# A nanobody against a nuclear transport factor 2 family protein

The target is a nuclear transport factor 2 family protein from Amycolatopsis, possibly just one domain of it: MAHEELIDLEQQGWQALMATPAAARKFYDSVFDDRVVVLLSDLPPIRARDEALDALCGAVWEEFRLHGLRCVQVSEGTGVVRYSIAATRSALPYSAQVSSVYARRAGGWKLTFHQRTRR

The starting nanobody is: EVQLVESGGGLVQAGGSLRLSCAASGFTVSLNDMYWYRQAPGKEREWVAAIQPDGDTSYADSVKGRFTISRDNSKNTVYLQMNSLKPEDTAVYYCNVLVRPSEDDIRNYWGQGTQVTVSS

In silico complex, binder last:
Amino acid sequence: MAHEELIDLEQQGWQALMATPAAARKFYDSVFDDRVVVLLSDLPPIRARDEALDALCGAVWEEFRLHGLRCVQVSEGTGVVRYSIAATRSALPYSAQVSSVYARRAGGWKLTFHQRTRR
Amino acid sequence: EVQLVESGGGLVQAGGSLRLSCAASGFTVSLNDMYWYRQAPGKEREWVAAIQPDGDTSYADSVKGRFTISRDNSKNTVYLQMNSLKPEDTAVYYCNVLVRPSEDDIRNYWGQGTQVTVSS
């Protein structure tokens, strides 16, 4: 089911973020769509691929919990995963609402939009 | 209740070997991705090795060829065999698992850690 694939991809992203910055960069470089947009709280939209990688992959993540996961397939080739995260980011508590949009491409599902709204 | 308990750490001279164990309860080791991480004093925690349900293994570049992750499904236990140890391998080693307690939740769990000290 596409729902399980998209949830698995989202989960792999957080596991990679917890591993190392290099592992996280490798994972997101593999799943970013050519025109990915990243929205992080209090920052303008990030549309440059390398800037998006730097923004997502620079922090140390020590633990996380995702809850309230919903996956909605809005078309045959487009799905949305949304959830809340509670985590430890660089030794400080972190919480946010997260939305990720994936689009089906020849090489698999690609992340086209990723938004974290900090609480 | 998910629980992970690491053991087997200690003091060893450079070039030596240790075998770490991670005894798991509350979930089935063979059905989940299992991980070893380590954290040296003053450094960020880093991934070391993983084993997938199908038995595929992967390693950080710094330990390839020296460390081997394995499991014993009858004991619900994951191992890390560490050979040719170097002082830079000195760290607290942690076992980690990612589980889905419900369809709506994903959570990782950590053990308490076991200290490995490699003297020069």

Numbering runs sequentially along each chain, with no antibody scheme, and residues belong to the binder unless marked as the target's. All structures and outcomes here are computed predictions, and none comes from an experiment.

The site spans a target helix, carrying E4, D8, Q11, Q15 and M18, and the neighboring strand and loop, from E62 to L69. The nanobody's Y35, Y37 and N96 gather around target Q15, while its CDR3 runs alongside the strand, making backbone hydrogen bonds.

## CDR1 and the strand edge

Y35F/D105A scores below the starting design. Y35 rested against target Q15, and D105 against target H67. The edits remove a hydroxyl and a carboxylate, but the variant cannot be placed reliably, so it is unclear which loss matters.

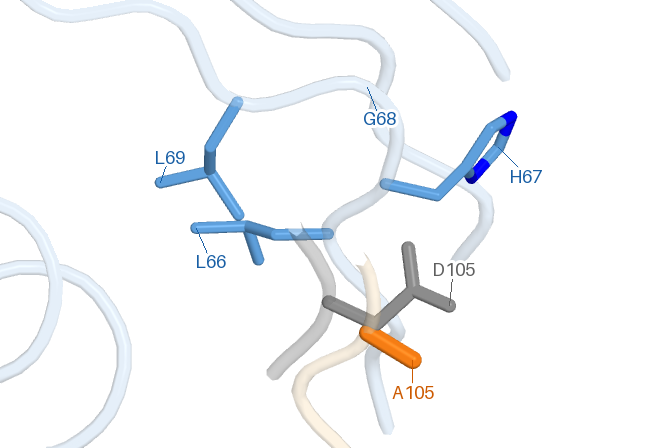
D105A overlaid on the earlier pose near target L66 to L69, with the old side chain gray, the new one orange and target residues blue. Dashes in these pictures mark polar contacts in a single prediction; the text counts only contacts that most of the models share.

Y35R/D104T/D105Y is predicted to diminish binding sharply, and its position on the target is uncertain. D104 made backbone hydrogen bonds to target G68 and L69 and a salt bridge to target R70. Threonine cannot supply that charge, though the other edits could be just as costly.

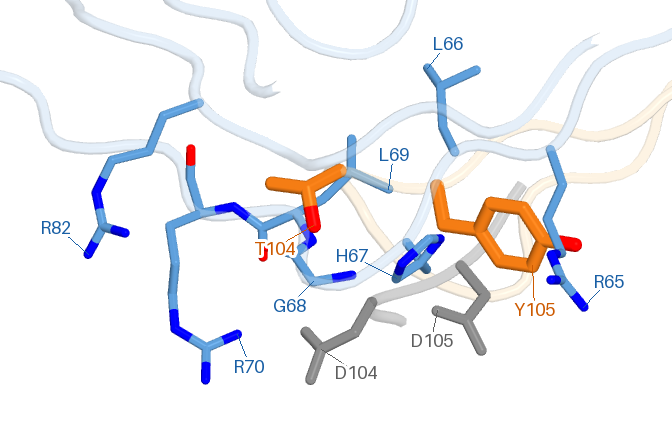
D104T and D105Y overlaid on the earlier pose, beside target R65 to R70 and R82.

D56S/R107Q is predicted to boost binding and becomes the current lead. R107 lay against target R65, putting like charges together. Glutamine keeps the contact without the repulsion, and D105 gains a hydrogen bond to the backbone of target G68. Position 56 makes no lasting contact, so charge relief is the likelier explanation, though it is not tested alone.

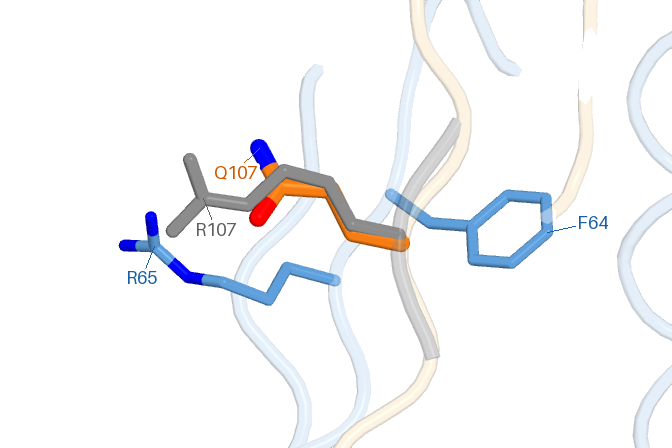
R107Q beside target F64 and R65.

## The helix face

For D33N/S58N, the predicted effect is negative. N33 only grazes target Q15, and position 58 stays clear of the target. L98 gains contact with target Q15, but Y37 and N96 lose their hydrogen bonds to it, which may account for the drop.

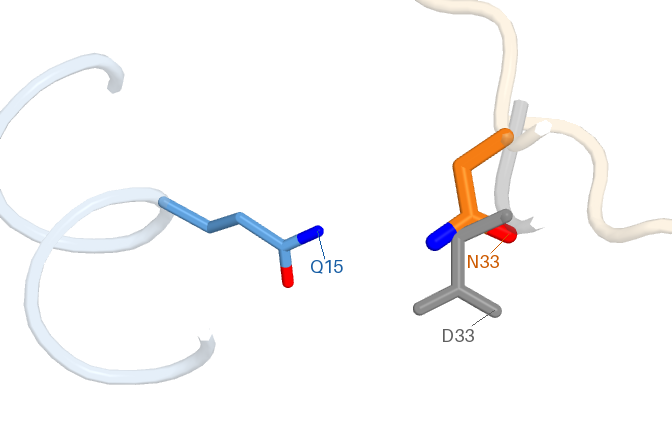
D33N near target Q15.

D33N/L98A/P101L scores above the current lead and replaces it. This time N33 hydrogen-bonds to target D8, an acid that aspartate would tend to repel. A98 still touches target Q11 and F64, while L101 stays out of the interface. Y37 gains a bond to the backbone of target Q15, though D105 and N108 lose bonds to the target backbone. The smaller residue at 98 may let the helix settle differently, which would explain why D33N behaves differently here.

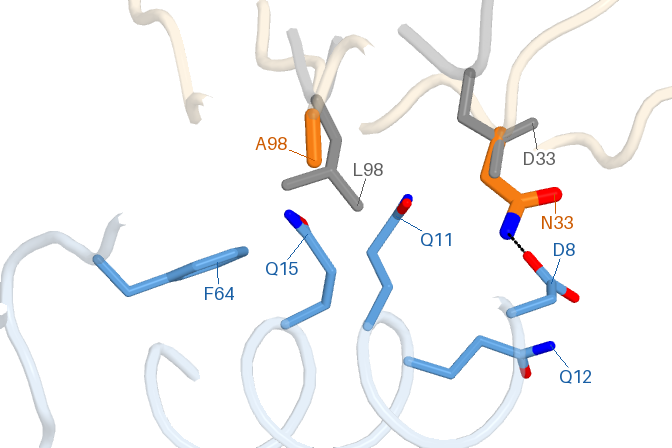
L98A and D33N with target D8, Q11, Q12, Q15 and F64.

S58Y/A98Q/D104Y is predicted to be very harmful. Q98 adds hydrogen bonds to target Q11 and Q15, and Y58 contacts nothing. Y104 keeps the backbone bonds but merely leans on target R70, where aspartate formed a salt bridge. D105 also loses a salt bridge to target R65. The new hydrogen bonds may not repay the lost charge pairs.

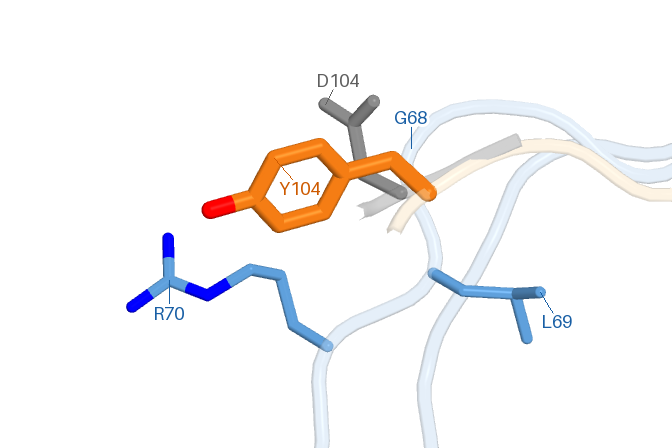
D104Y with target G68, L69 and R70.

## CDR3 beside target L66 and L69

Y35W/I106V/Q107K scores far below the current lead and yields no dependable complex. I106 nestled against target L66 and L69, and valine has less reach. Tryptophan adds bulk by target Q15, while lysine returns a positive charge near target R65. Any of these could contribute.

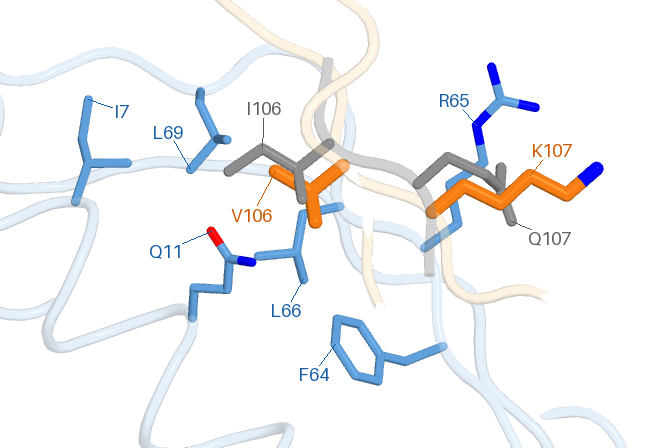
I106V and Q107K with target I7, Q11, F64, R65, L66 and L69.

The predicted effect of I106P/Q107N is strongly negative, again without a reliable placement. I106 pairs its backbone with that of target L66, and proline, lacking an amide hydrogen, is poorly suited to such pairing. Asparagine also shortens the side chain that lay along target R65.

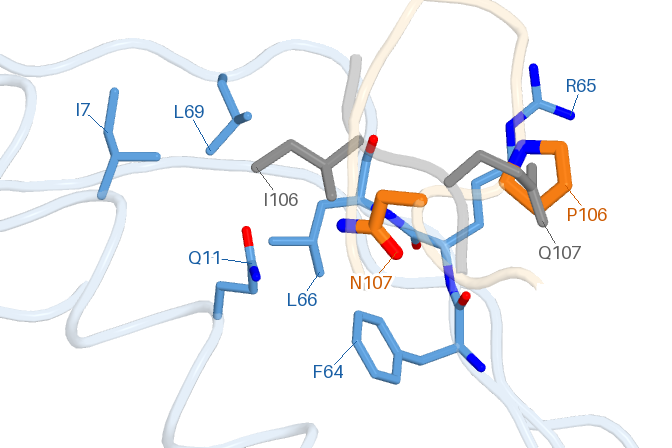
I106P and Q107N overlaid on the earlier pose, near target I7, Q11, F64 to L66 and L69.

## The rim and center of the site

N32D/T57I is predicted to be helpful, and both edits carry forward. Neither position holds a contact before or after, so any influence is presumably indirect. N33 and Y35 now hydrogen-bond to target Q11, and R45 pairs its backbone with target T20. Meanwhile W47 lets go of target A19, and A98 of target F64.

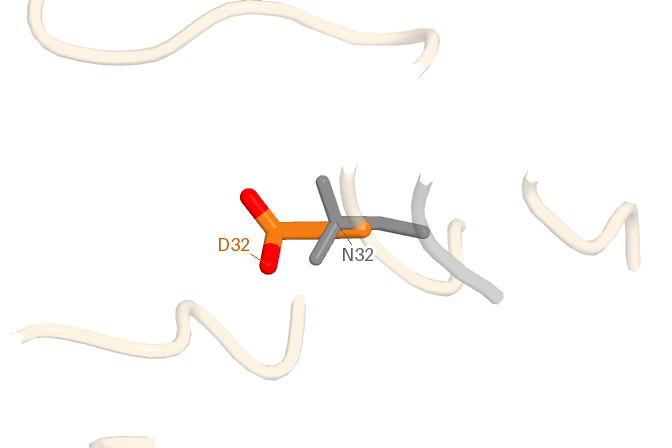
N32D, with no target residue close enough to draw.

Y35N/N96Y/D104Y/I106M is predicted to diminish binding greatly, leaving the arrangement uncertain. The edits alter Y35's bond to target Q11, N96's bond to target Q15, D104's salt bridge and I106's hydrophobic seat all at once, so none can be singled out.

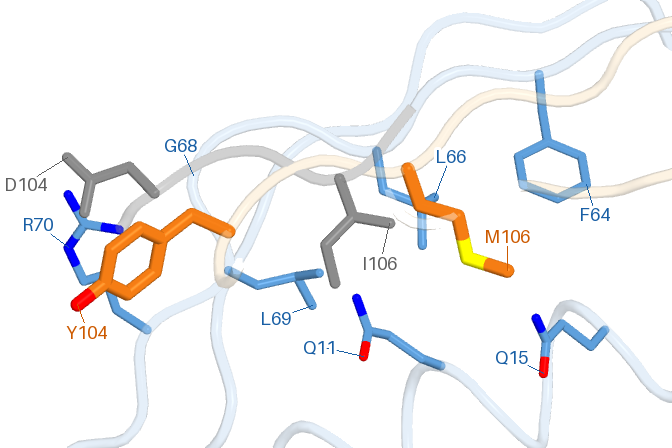
I106M and D104Y with target Q11, Q15, F64, L66 and G68 to R70.

A98M/R100Y falls far below the current lead, with no trustworthy model of the complex. Methionine needs more room beside target Q11 than alanine, but the similarly sized leucine fit in earlier designs. Losing the salt bridge from R100 to target E4 is another plausible cost.

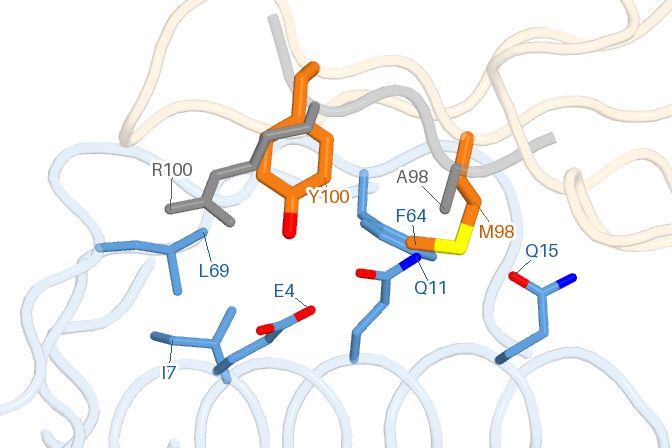
A98M and R100Y with target E4, I7, Q11, Q15, F64 and L69.

## CDR2 and the target's arginines

For D54S/D104Y/D105T/Q107R, the predicted effect is heavily negative. Position 54 stays out of contact. Y104 gives up the salt bridge to target R70, and T105 gives up the one to target R65, only brushing the strand. R107 again sets a positive charge against target R65. Together, these changes probably make CDR3 too positive for this basic patch.

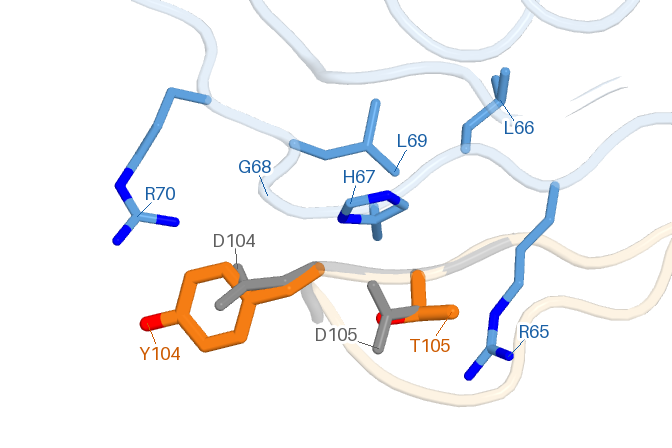
D104Y and D105T alongside target R65 to R70.

Q52N/D54G/S58N is predicted to be harmful. Q52 just reached target Q12, and the shorter asparagine does not. The other positions have no lasting contacts, so the interface offers little explanation.

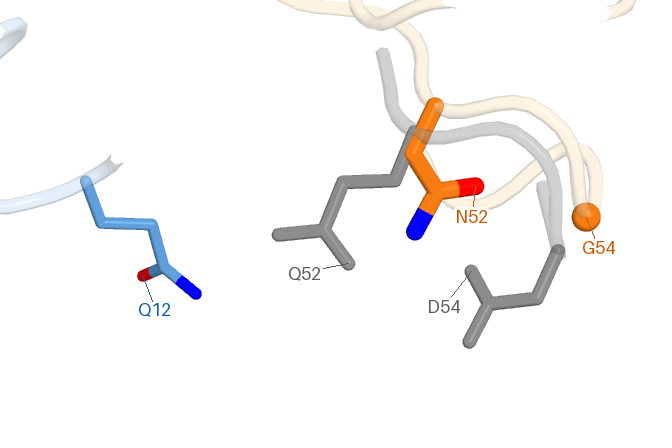
Q52N and D54G near target Q12.

## Around target Q11 and Q15

Y35D/I106S scores far below the current lead and gives no convincing complex. Aspartate cannot match tyrosine's reach across target Q11 and Q15. Serine puts a small polar group where isoleucine met target Q11, L66 and L69, probably leaving that surface poorly covered.

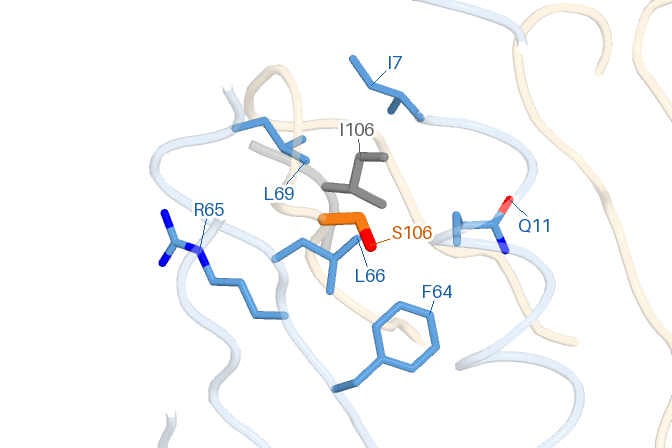
I106S overlaid on the earlier pose, among target I7, Q11, F64 to L66 and L69.

N96Y/A98Q is predicted to be severely harmful, and the binder's placement is unresolved. A large ring replaces the amide that bonded to target Q15, while glutamine adds bulk beside target Q11. Q98 was accommodated in an earlier model, albeit a poorly scoring one, so crowding from Y96 is a reasonable suspect.

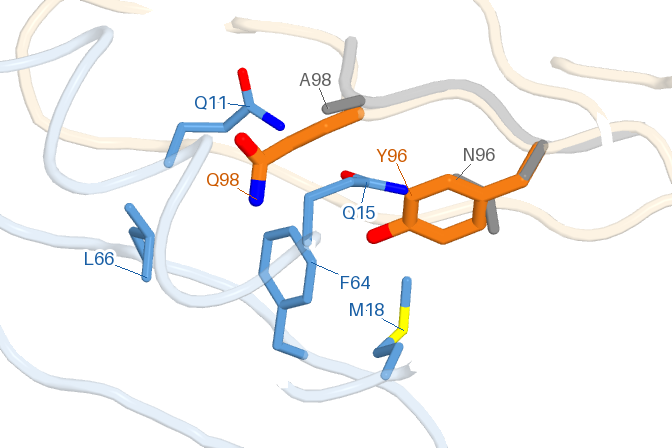
A98Q and N96Y overlaid on the earlier pose, near target Q11, Q15, M18, F64 and L66.

With R100I/I106L, predicted binding diminishes steeply and no firm pose emerges. Isoleucine cannot form R100's salt bridge to target E4. Leucine keeps position 106 hydrophobic but moves its branch point, so the cause could be charge, shape or both.

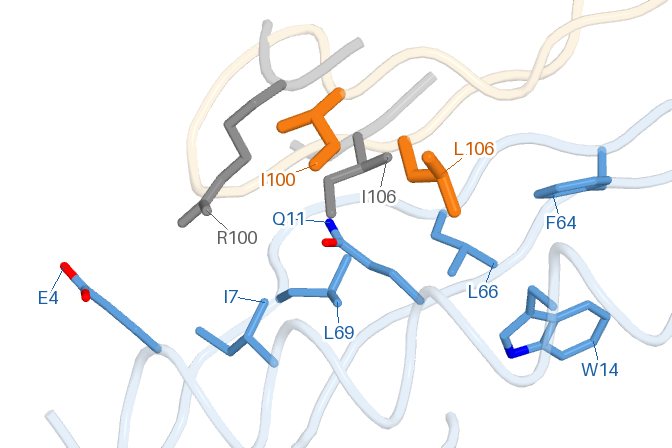
I106L and R100I with target E4, I7, Q11, W14, F64, L66 and L69.

## The CDR1 and CDR2 flank and the CDR3 edge

M34S/D54G/S58N/D105T is predicted to boost binding and becomes the current lead. Positions 34, 54 and 58 make no lasting contacts. D105 had a salt bridge to target R65, touched target H67 and bonded to the backbone of target G68, whereas T105 simply rests on target R65. E44 also loses contact with target V60, and I106 loses its packing against target L66.

The contacts do not explain this gain. Threonine's liking for extended backbones might help, but D105T, D54G and S58N have all appeared in losing variants, so context seems to matter.

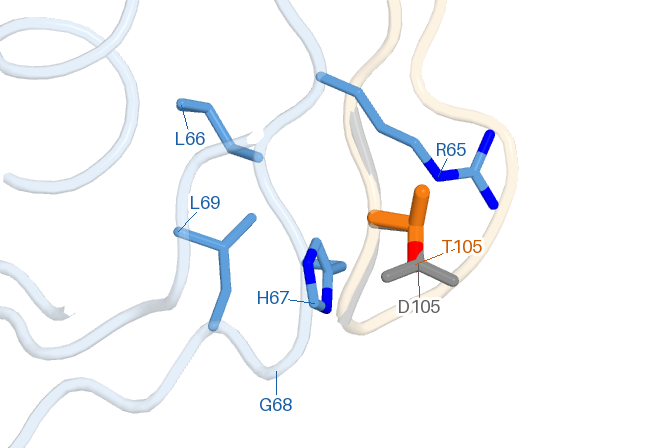
D105T beside target R65 to L69.

Y35N/Q52E scores far below the current lead. N35 loses tyrosine's hydrogen bond to target Q11 and only skims target Q15, while E52 settles against target Q12. N33 loses its bonds to target D8 and Q11, and Y37 its bond to target Q15. The smaller residue at 35 may undermine this network, and the new acid near target D8 may add repulsion.

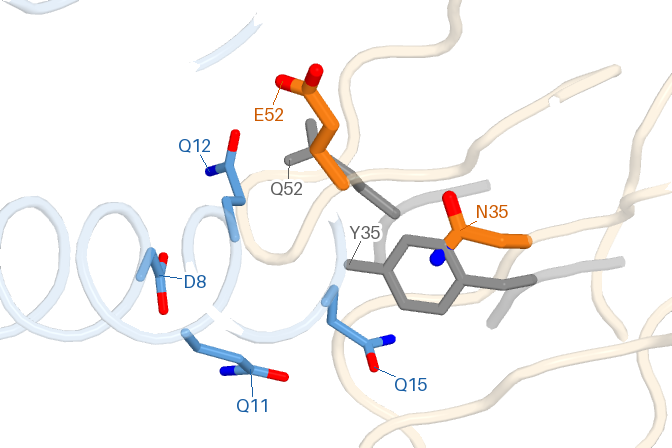
Y35N and Q52E with target D8, Q11, Q12 and Q15.

## The whole interface

The best design is the M34S/D54G/S58N/D105T variant, which also inherits D56S/R107Q, D33N/L98A/P101L and N32D/T57I. It scores far above the start, and its interface is predicted with confidence.

Its sequence is: EVQLVESGGGLVQAGGSLRLSCAASGFTVSLDNSYWYRQAPGKEREWVAAIQPGGSINYADSVKGRFTISRDNSKNTVYLQMNSLKPEDTAVYYCNVAVRLSEDTIQNYWGQGTQVTVSS

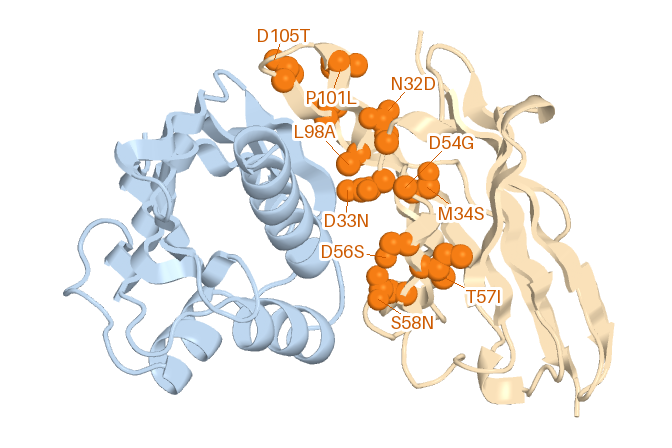
The final complex, with the target pale blue, the binder pale orange and side chains that differ from the start as orange spheres.

On the target helix, the predictions favor neutral hydrogen-bonding side chains: N33 for target D8 and Q11, Y35 for target Q11, and Y37 and N96 for target Q15. A small A98 fits beside them, and a positive R100 meets target E4. Y37 and W110 cover target M18, while framework R45 bonds to the target backbone and D61 pairs with target K26.

Along the strand, they favor backbone pairing through D104, I106 and N108, with isoleucine against target Q11 and L69, and neutral T105 and Q107 against target R65. Aspartate remains the preferred residue at 104, although its salt bridge to target R70 is not among the final contacts.

The predictions argue against a positive charge at 107, bulk at 96, and replacing Y35, R100, D104 or I106. Every variant that replaces one of those residues scores lower, even with a conservative substitution. Since edits always come in groups, these preferences are inferred from recurring patterns.